The target is C-X-C motif chemokine 2: MARATLSAAPSNPRLLRVALLLLLLVAASRRAAGAPLATELRCQCLQTLQGIHLKNIQSVKVKSPGPHCAQTEVIATLKNGQKACLNPASPMVKKIIEKMLKNGKSN

The starting binder is a nanobody: QVQLVESGGGSVQAGGSLRLSCAASGSISSFRLLAWFRQAPGKGREGVAVIFNSPFYSDAVKGRFTISQDNAKNTLYLQMNSLKPEDTAMYYCAAIASDTEFYVDDLESSMDYWGQGTQVTVSS

Modelled complex:
Amino acid sequence: MARATLSAAPSNPRLLRVALLLLLLVAASRRAAGAPLATELRCQCLQTLQGIHLKNIQSVKVKSPGPHCAQTEVIATLKNGQKACLNPASPMVKKIIEKMLKNGKSN
Amino acid sequence: QVQLVESGGGSVQAGGSLRLSCAASGSISSFRLLAWFRQAPGKGREGVAVIFNSPFYSDAVKGRFTISQDNAKNTLYLQMNSLKPEDTAMYYCAAIASDTEFYVDDLESSMDYWGQGTQVTVSS
């Protein structure tokens, strides 16, 4: 019967099982939902673009904060099909809403 | 599912006031955008006012109309002051669900839900 302090040999099956369990716990915590270390948020917008002309914007999608991203994201689709992220706090979003109201009575 | 029902329309003389209400069957706090539209006879339907984090107004009504919501009563409002004959129209409540895409050139087609409308008539 070996004691833990005197028999720290690598072939101790209890230490091997504990080490395996610790490795599984580390791996599980890396995949756990809501864990800030392993599955932390992946926002779609890593940066926002400037200099986008309002006339080149076809549509805008506003994504609420959620499990993937703690920030509001504003994603424009340009008329050429490209996507661009807008700063939610910028006056561009306000200008888009104002333009939509001005153009809402087009024939 | 979600139903929007307008009320408060009627006839007034120019310079008068009306308050429109829009009752929702679901929670209005869950919508991304709430709006009032209007359609005058023989005209297309046009945006009047929008709540998207804050209120926005068309140039035709800015300073005269006020859009607001009362989440406890599940109701969207349009306070209309200093009414003019050109404000005569059928007024519609509309909403966009969360994460819906907005088309800049066509706000009307971006709406997910519509009310049936309430008539406002302003006589000179």

The site spans a target strand around Val60 and a target helix from Val93 to Asn103. The binder's CDR3 loop runs alongside the strand, while CDR2 lies against the helix. Numbering is sequential along each chain, with no antibody scheme, and from here on residues belong to the binder unless marked as the target's. Every structure and outcome is a computed prediction, and none is a laboratory measurement.

## Variant 1: CDR3

Do Phe102 to Val, Val104 to Phe and Asp105 to Glu sacrifice binding strength? Yes, the predicted loss is large. Originally, Phe102 and Val104 make backbone hydrogen bonds to target Val60 and Gln58, and Asp105 forms salt bridges with target Lys79 and Lys99. The variant cannot be placed reliably. Reshaping this stretch may spoil its fit along the strand, and the starting binder remains the working design.

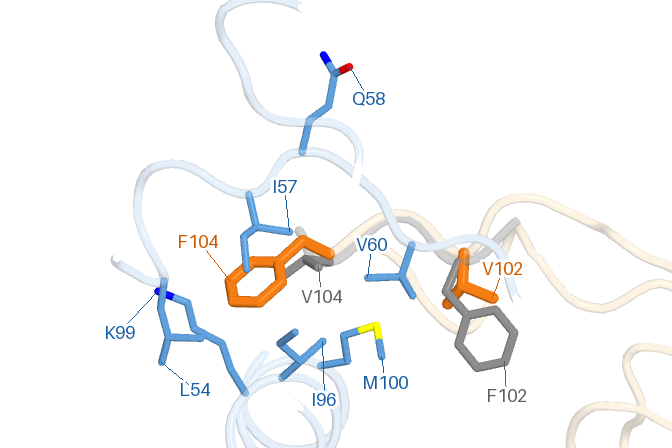
Val104 to Phe and Phe102 to Val near target Gln58, Val60 and Met100, with old side chains gray, new ones orange and target residues blue. Here and below, any dashes link polar atoms that lie close in one sampled model; only those that persist from model to model count as bonds in the text.

## Variant 2: CDR2 and CDR3

Would Phe52 to Ile, Tyr57 to Asn and Asp105 to Gly strengthen the grip? No, the predicted grip weakens. Phe52 covers target Val62, Val93 and Ile97, whereas Tyr57 only grazes target Leu101. No dependable pose emerges, so losing the ring at 52 or the charge at 105 is only a possible cause.

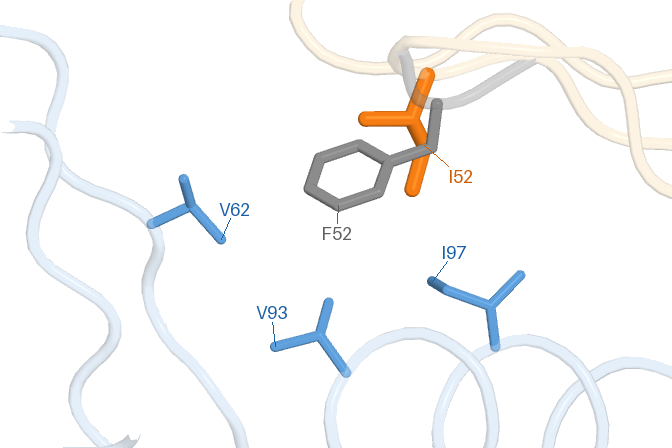
Phe52 to Ile, laid onto the earlier design's pose, with target Val62, Val93 and Ile97.

## Variant 3: CDR2 and CDR3

How would binding shift with Phe52 to Tyr, Asn53 to Arg and Tyr103 to Asn? It is predicted to strengthen, making this the working design. Tyr52 keeps a ring against target Val93 and Ile97 but leaves target Val62. Position 53 makes no steady contact either way, and Asn103 only brushes target Ser59, where tyrosine rested. Leu33 and Phe37 now reach target Ile97 and Met100, so wider hydrophobic contact may explain the gain.

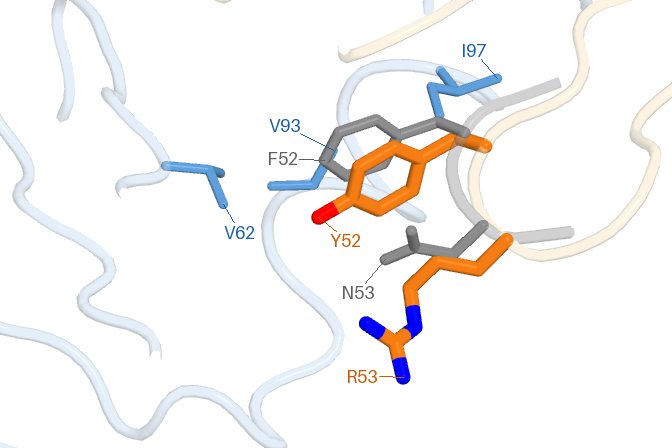
Phe52 to Tyr and Asn53 to Arg, with target Val62, Val93 and Ile97.

## Variant 4: CDR2 and CDR3

What is the binding outcome of Tyr52 to Lys, Asp99 to Tyr and Leu107 to Tyr? Predicted binding is severely impaired, and no trustworthy pose remains. Lysine brings charge to a position facing target Val93 and Ile97. The tyrosines add bulk where Asp99 skims target Lys61 and Leu107 meets target Ile96, Ile97 and Met100. Any of these could be responsible.

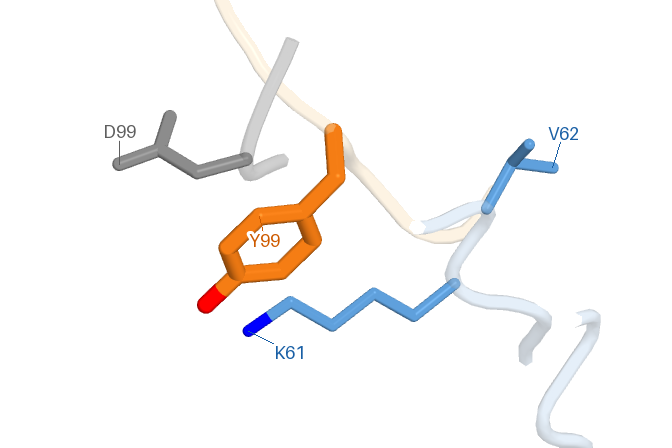
Asp99 to Tyr, laid onto the earlier design's pose, with target Lys61 and Val62.

## Variant 5: across the CDRs

Do Arg32 to Phe, Tyr52 to Ser and Val104 to Ile give better affinity than the working design has? No, predicted affinity is about equal, and the mutations are not kept. Phe32 still touches target Val62 but lacks arginine's hydrogen bonds to that residue and target Ser64. Ser52 retains little of the ring's contact. Ile104 preserves the backbone bond to target Gln58 and reaches target Val60 and Met100, perhaps offsetting those losses.

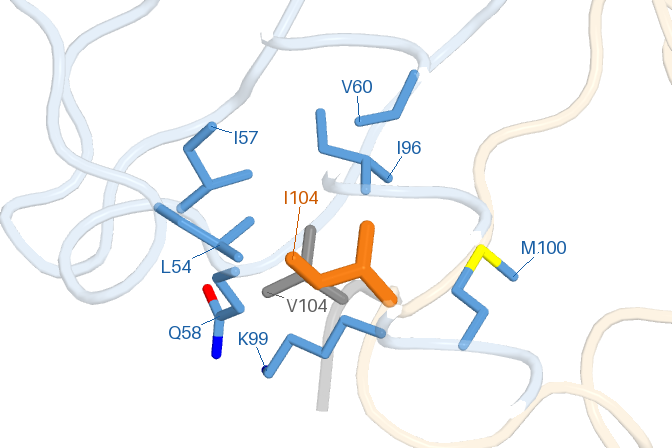
Val104 to Ile among target Ile57, Gln58, Val60, Ile96 and Met100.

## Variant 6: CDR3

Is Asp99 to Gly beneficial, detrimental or neutral? It is predicted to be strongly detrimental. Both residues merely graze target Lys61, so local contacts do not explain the drop. Leu33 and Phe37 lose their hold on the target helix, which may mean that a more flexible loop seats the binder differently.

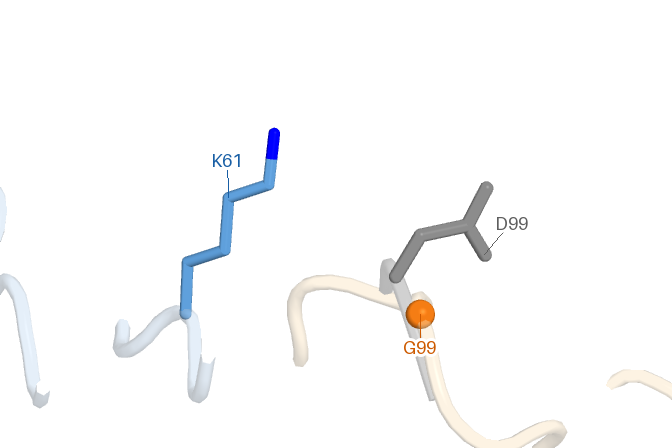
Asp99 to Gly beside target Lys61.

## Variant 7: CDR1 and CDR3

Is binding strength sacrificed with Leu33 to Glu and Asp105 to Gly? Yes, heavily, according to the prediction. Glutamate puts a charge where leucine meets target Ile97, and glycine cannot form the salt bridges to target Lys79 and Lys99. Both are plausible costs, but the variant's pose is too uncertain to tell them apart.

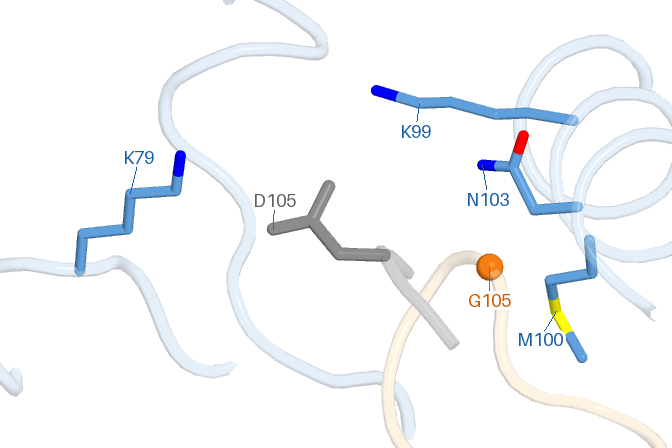
Asp105 to Gly, with target Lys79, Lys99, Met100 and Asn103.

## Variant 8: CDR2 and CDR3

Would Tyr52 to Asp and Phe102 to Ile tighten the binder's hold? No, the modelled hold weakens. Asp52 gives up target Val93 and hardly reaches target Ile97, nonpolar partners that offer a carboxylate little. Ile102 keeps the backbone bond to target Val60 but trades target Val93 for Met100. Elsewhere, Arg32 loses its hydrogen bond to target Ser64.

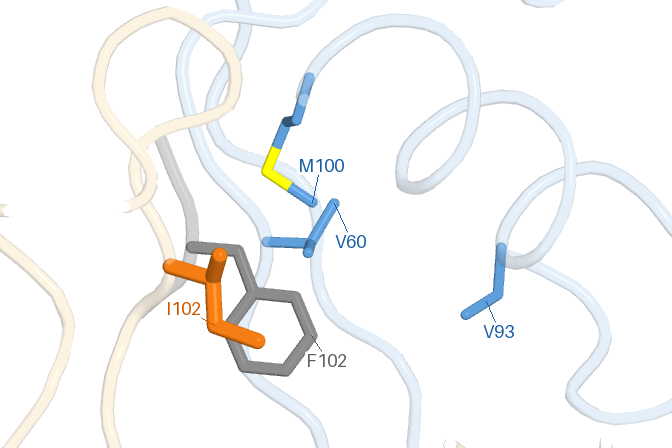
Phe102 to Ile, with target Val60, Val93 and Met100.

## Variant 9: CDR3

How would binding shift with Phe102 to Ile alone? It is predicted to weaken. The backbone bond survives, and the side chain exchanges target Val93 for Val60 and Met100. Meanwhile, Leu33 and Phe37 come away from the target helix. In this setting isoleucine carries a cost even without Asp52, possibly through those lost contacts.

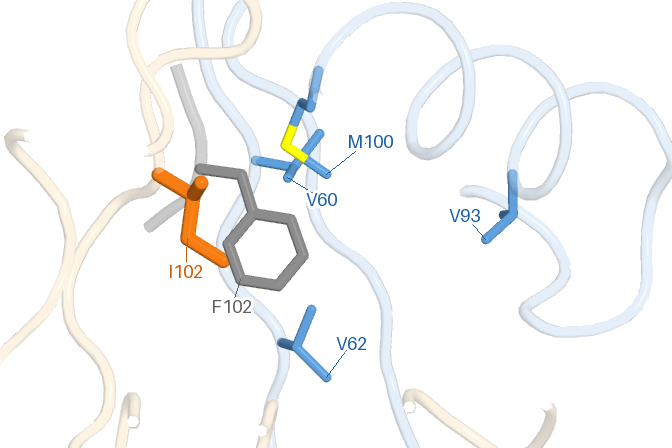
Phe102 to Ile, with target Val60, Val62, Val93 and Met100.

## Variant 10: across the CDRs

What becomes of binding with Leu33 to His, Phe56 to Tyr and Asn103 to Gly? It is greatly impaired in the prediction, with no credible pose. Leu33 and Phe56 both lie against target Ile97, and Phe56 also meets target Lys94 and Glu98. Their replacements are more polar, which may suit this patch poorly. Asn103 has only faint contacts, though glycine could loosen CDR3.

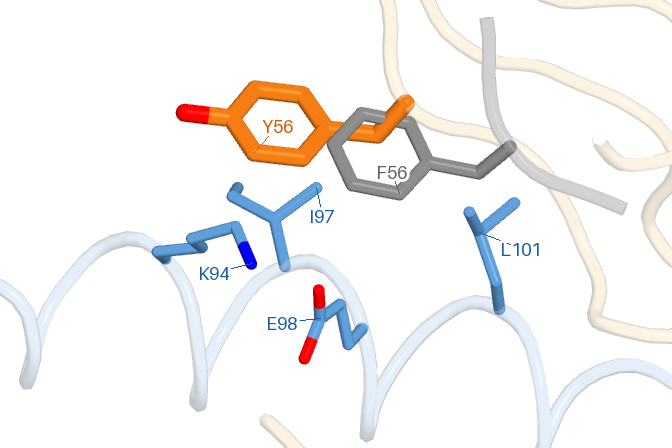
Phe56 to Tyr, with target Lys94, Ile97, Glu98 and Leu101.

## Variant 11: CDR1 and CDR3

Do Arg32 to Val and Asp99 to Gly give better affinity? Yes, predicted affinity improves, and this becomes the working design. Val32 touches target Val62 without arginine's hydrogen bonds. Gly99, in place of a glancing contact with target Lys61, now bonds backbone to backbone with target Val62, and Ser98 bonds to the backbone of target Ser64.

Gly99 alone was strongly detrimental, so its effect depends on position 32. Removing the long arginine may free the edge of the target strand for CDR3.

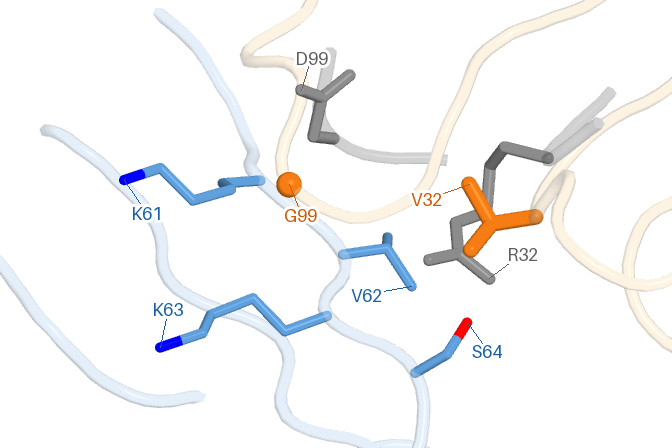
Arg32 to Val and Asp99 to Gly along target Lys61, Val62, Lys63 and Ser64.

## Variant 12: CDR2 and CDR3

Are Tyr52 to Ser, Gly99 to Val and Asn103 to Phe beneficial, detrimental or neutral? They are predicted to be highly detrimental, leaving the pose unresolved. Serine removes a ring touching target Val62, Val93 and Ile97, although variant 5 tolerated it. Valine may crowd the close approach of Gly99 to target Val62, while phenylalanine adds bulk where Asn103 skims target Gln58 and Ser59.

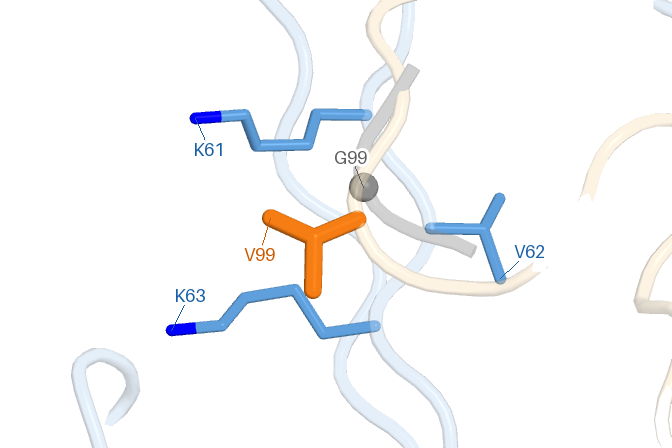
Gly99 to Val beside target Lys61, Val62 and Lys63.

## Variant 13: CDR2 and CDR3

Do Tyr57 to Leu, Ser98 to Tyr and Val104 to Gln cost binding strength? No, predicted strength is preserved, though the working design stays as it is. Position 57 still just grazes target Leu101. Tyr98 swaps a hydrogen bond to target Ser64 for side-chain contact with it and target Val62. Gln104 keeps the backbone bond to target Gln58 and adds hydrogen bonds to target Lys99 and the backbone of target Leu54 and Ile57, so this site appears able to satisfy a polar group.

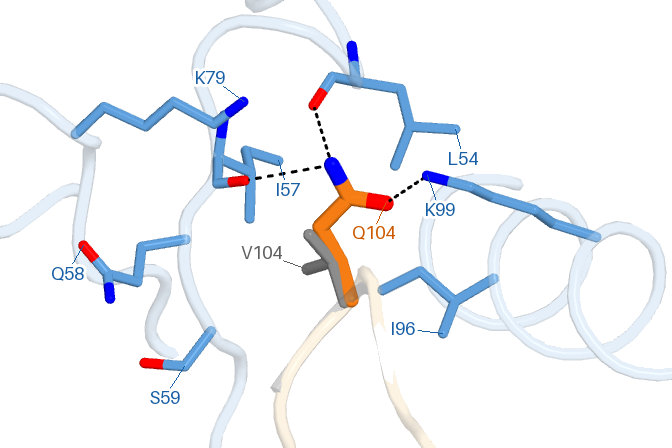
Val104 to Gln among target Leu54, Ile57, Gln58, Ile96 and Lys99.

## Variant 14: CDR3

Would Glu101 to Arg, Asn103 to Ile and Asp105 to Arg strengthen the grip? No, a weaker grip is expected. Arg101 loses glutamate's hydrogen bonds to target Ser59 and Thr77, Arg105 loses the salt bridge to target Lys99, and position 103 stays marginal. Turning acids into bases beside a lysine-rich surface probably contributes.

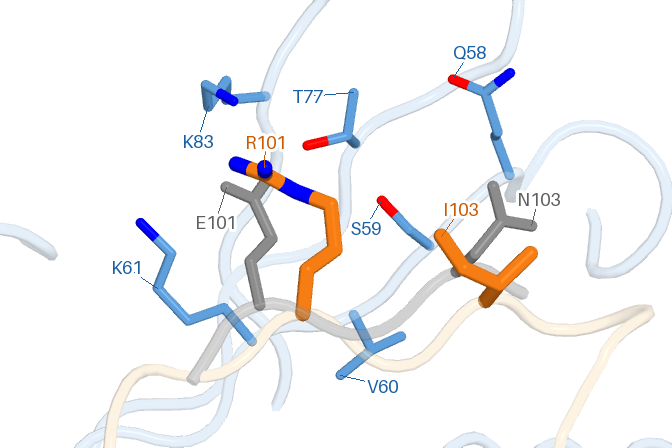
Glu101 to Arg and Asn103 to Ile, with the old binder laid onto the new pose, near target Gln58, Ser59, Lys61 and Thr77.

## Variant 15: across the CDRs

How would binding respond to Leu33 to Met, Ser58 to Ala and Ala97 to Glu? It is predicted to strengthen, and the working design takes on all three. Met33 and Ala58 keep their predecessors' contacts with target Ile97 and Leu101, respectively, and position 97 still has no steady partner. Glu101 gains a salt bridge to target Lys83. Added negative charge may suit this basic surface, but the contacts single out no mutation.

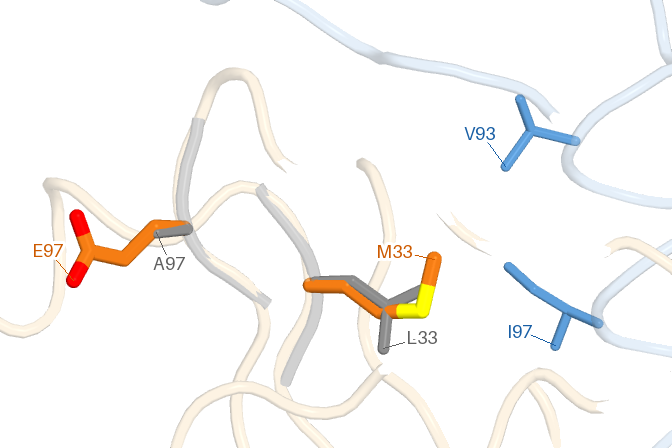
Leu33 to Met and Ala97 to Glu, with target Val93 and Ile97.

## Variant 16: CDR3

What does Phe102 to Ile do to binding in this working design? Predicted binding improves, and the mutation is kept. Ile102 holds the backbone bond and side-chain contact with target Val60, trading target Val62 and Val93 for Met100. Tyr52 and Arg53 now reach target Pro88, with Tyr52 hydrogen bonding to its backbone.

The same mutation weakened predicted binding in variant 9. The mutations adopted since then may let the smaller side chain bring CDR2 closer to the target.

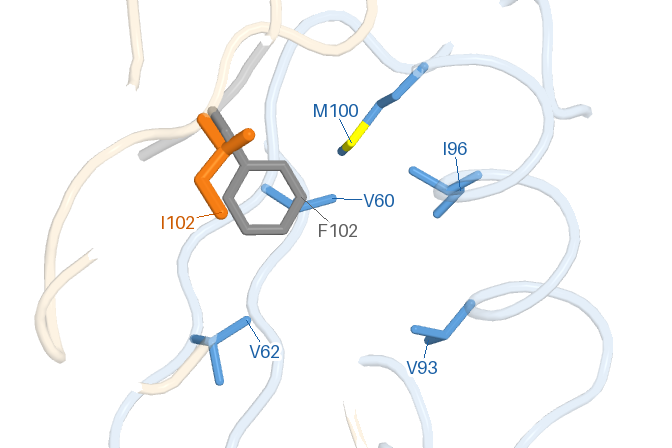
Phe102 to Ile among target Val60, Val62, Val93, Ile96 and Met100.

## Variant 17: CDR3

Does Glu101 to Gln give better affinity than the working design has? No, computed affinity is about equal, and glutamate stays. Glutamine keeps the hydrogen bond to target Ser59 but loses the one to target Thr77 and a salt bridge to target Lys61. The negative charge therefore seems dispensable here.

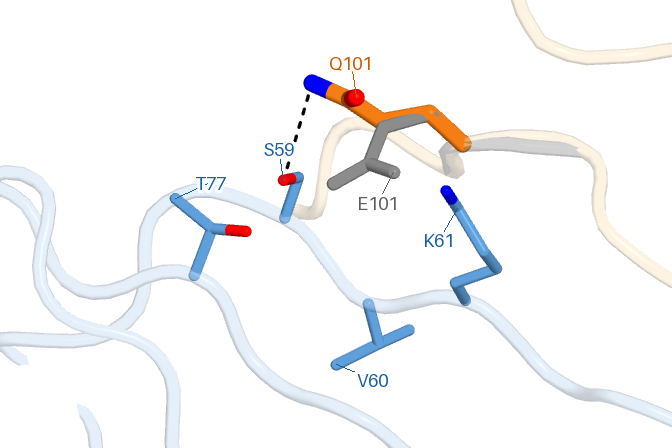
Glu101 to Gln, with target Ser59, Val60, Lys61 and Thr77.

## Variant 18: CDR2 and CDR3

Are Arg53 to Phe, Ser98 to Asn and Thr100 to Ser beneficial, detrimental or neutral? The prediction is detrimental. Phe53 keeps target Pro88 but exchanges target Ala89 for Thr72. Asn98 retains the bond to target Ser64, and position 100 remains peripheral. Met33 and Val50 lose target Ile97, and Tyr52 no longer rests against target Pro88, suggesting a poorer fit overall.

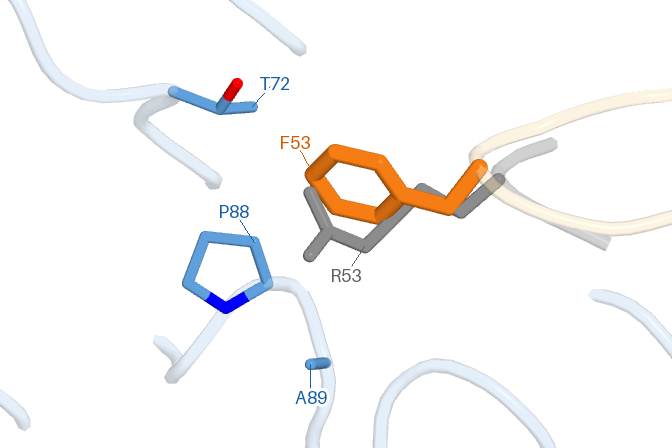
Arg53 to Phe, with target Thr72, Pro88 and Ala89.

## The final design

Variant 16 is the best overall, with a confidently modelled interface and far better predicted binding than the start. It carries the mutations of variants 3, 11, 15 and 16.

Its sequence is: QVQLVESGGGSVQAGGSLRLSCAASGSISSFVMLAWFRQAPGKGREGVAVIYRSPFYADAVKGRFTISQDNAKNTLYLQMNSLKPEDTAMYYCAAIESGTEINVDDLESSMDYWGQGTQVTVSS

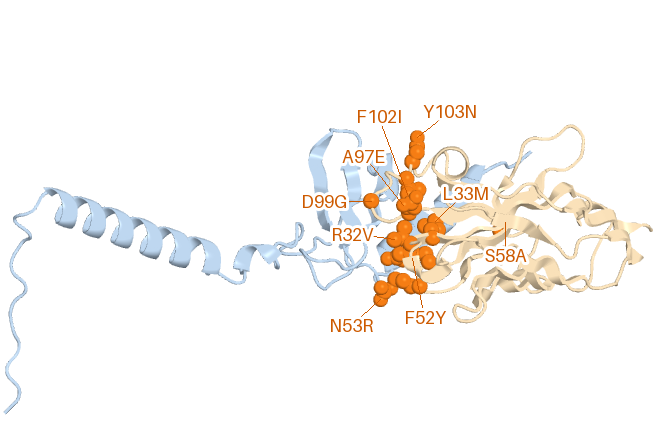
The final complex, with the target pale blue, the binder pale orange and side chains that differ from the start as orange spheres.

## What this target wants

The predictions favor a CDR3 that pairs with the target strand, through backbone bonds from positions 99, 102 and 104 to target Val62, Val60 and Gln58. Glycine suits 99 when valine occupies 32, and isoleucine suits 102 only in the later setting. Position 104 takes valine, with isoleucine and glutamine tolerated alongside other mutations.

Against the target helix, they favor nonpolar or aromatic side chains: Met33, Val50, Tyr52 and Phe56 around target Ile97, and Leu107 on target Met100. Tyr52 and Arg53 extend the interface to target Pro88. Among polar contacts, Asp105 pairs with target Lys99, and either glutamate or glutamine serves at 101.

The predictions argue against charge at 33 or 52, larger side chains at 99, arginine at 101 and replacing Asp105, although all of these were tried only in combinations. They also warn against judging a mutation in just one setting, since Gly99 and Ile102 each go from predicted loss to gain when other residues change.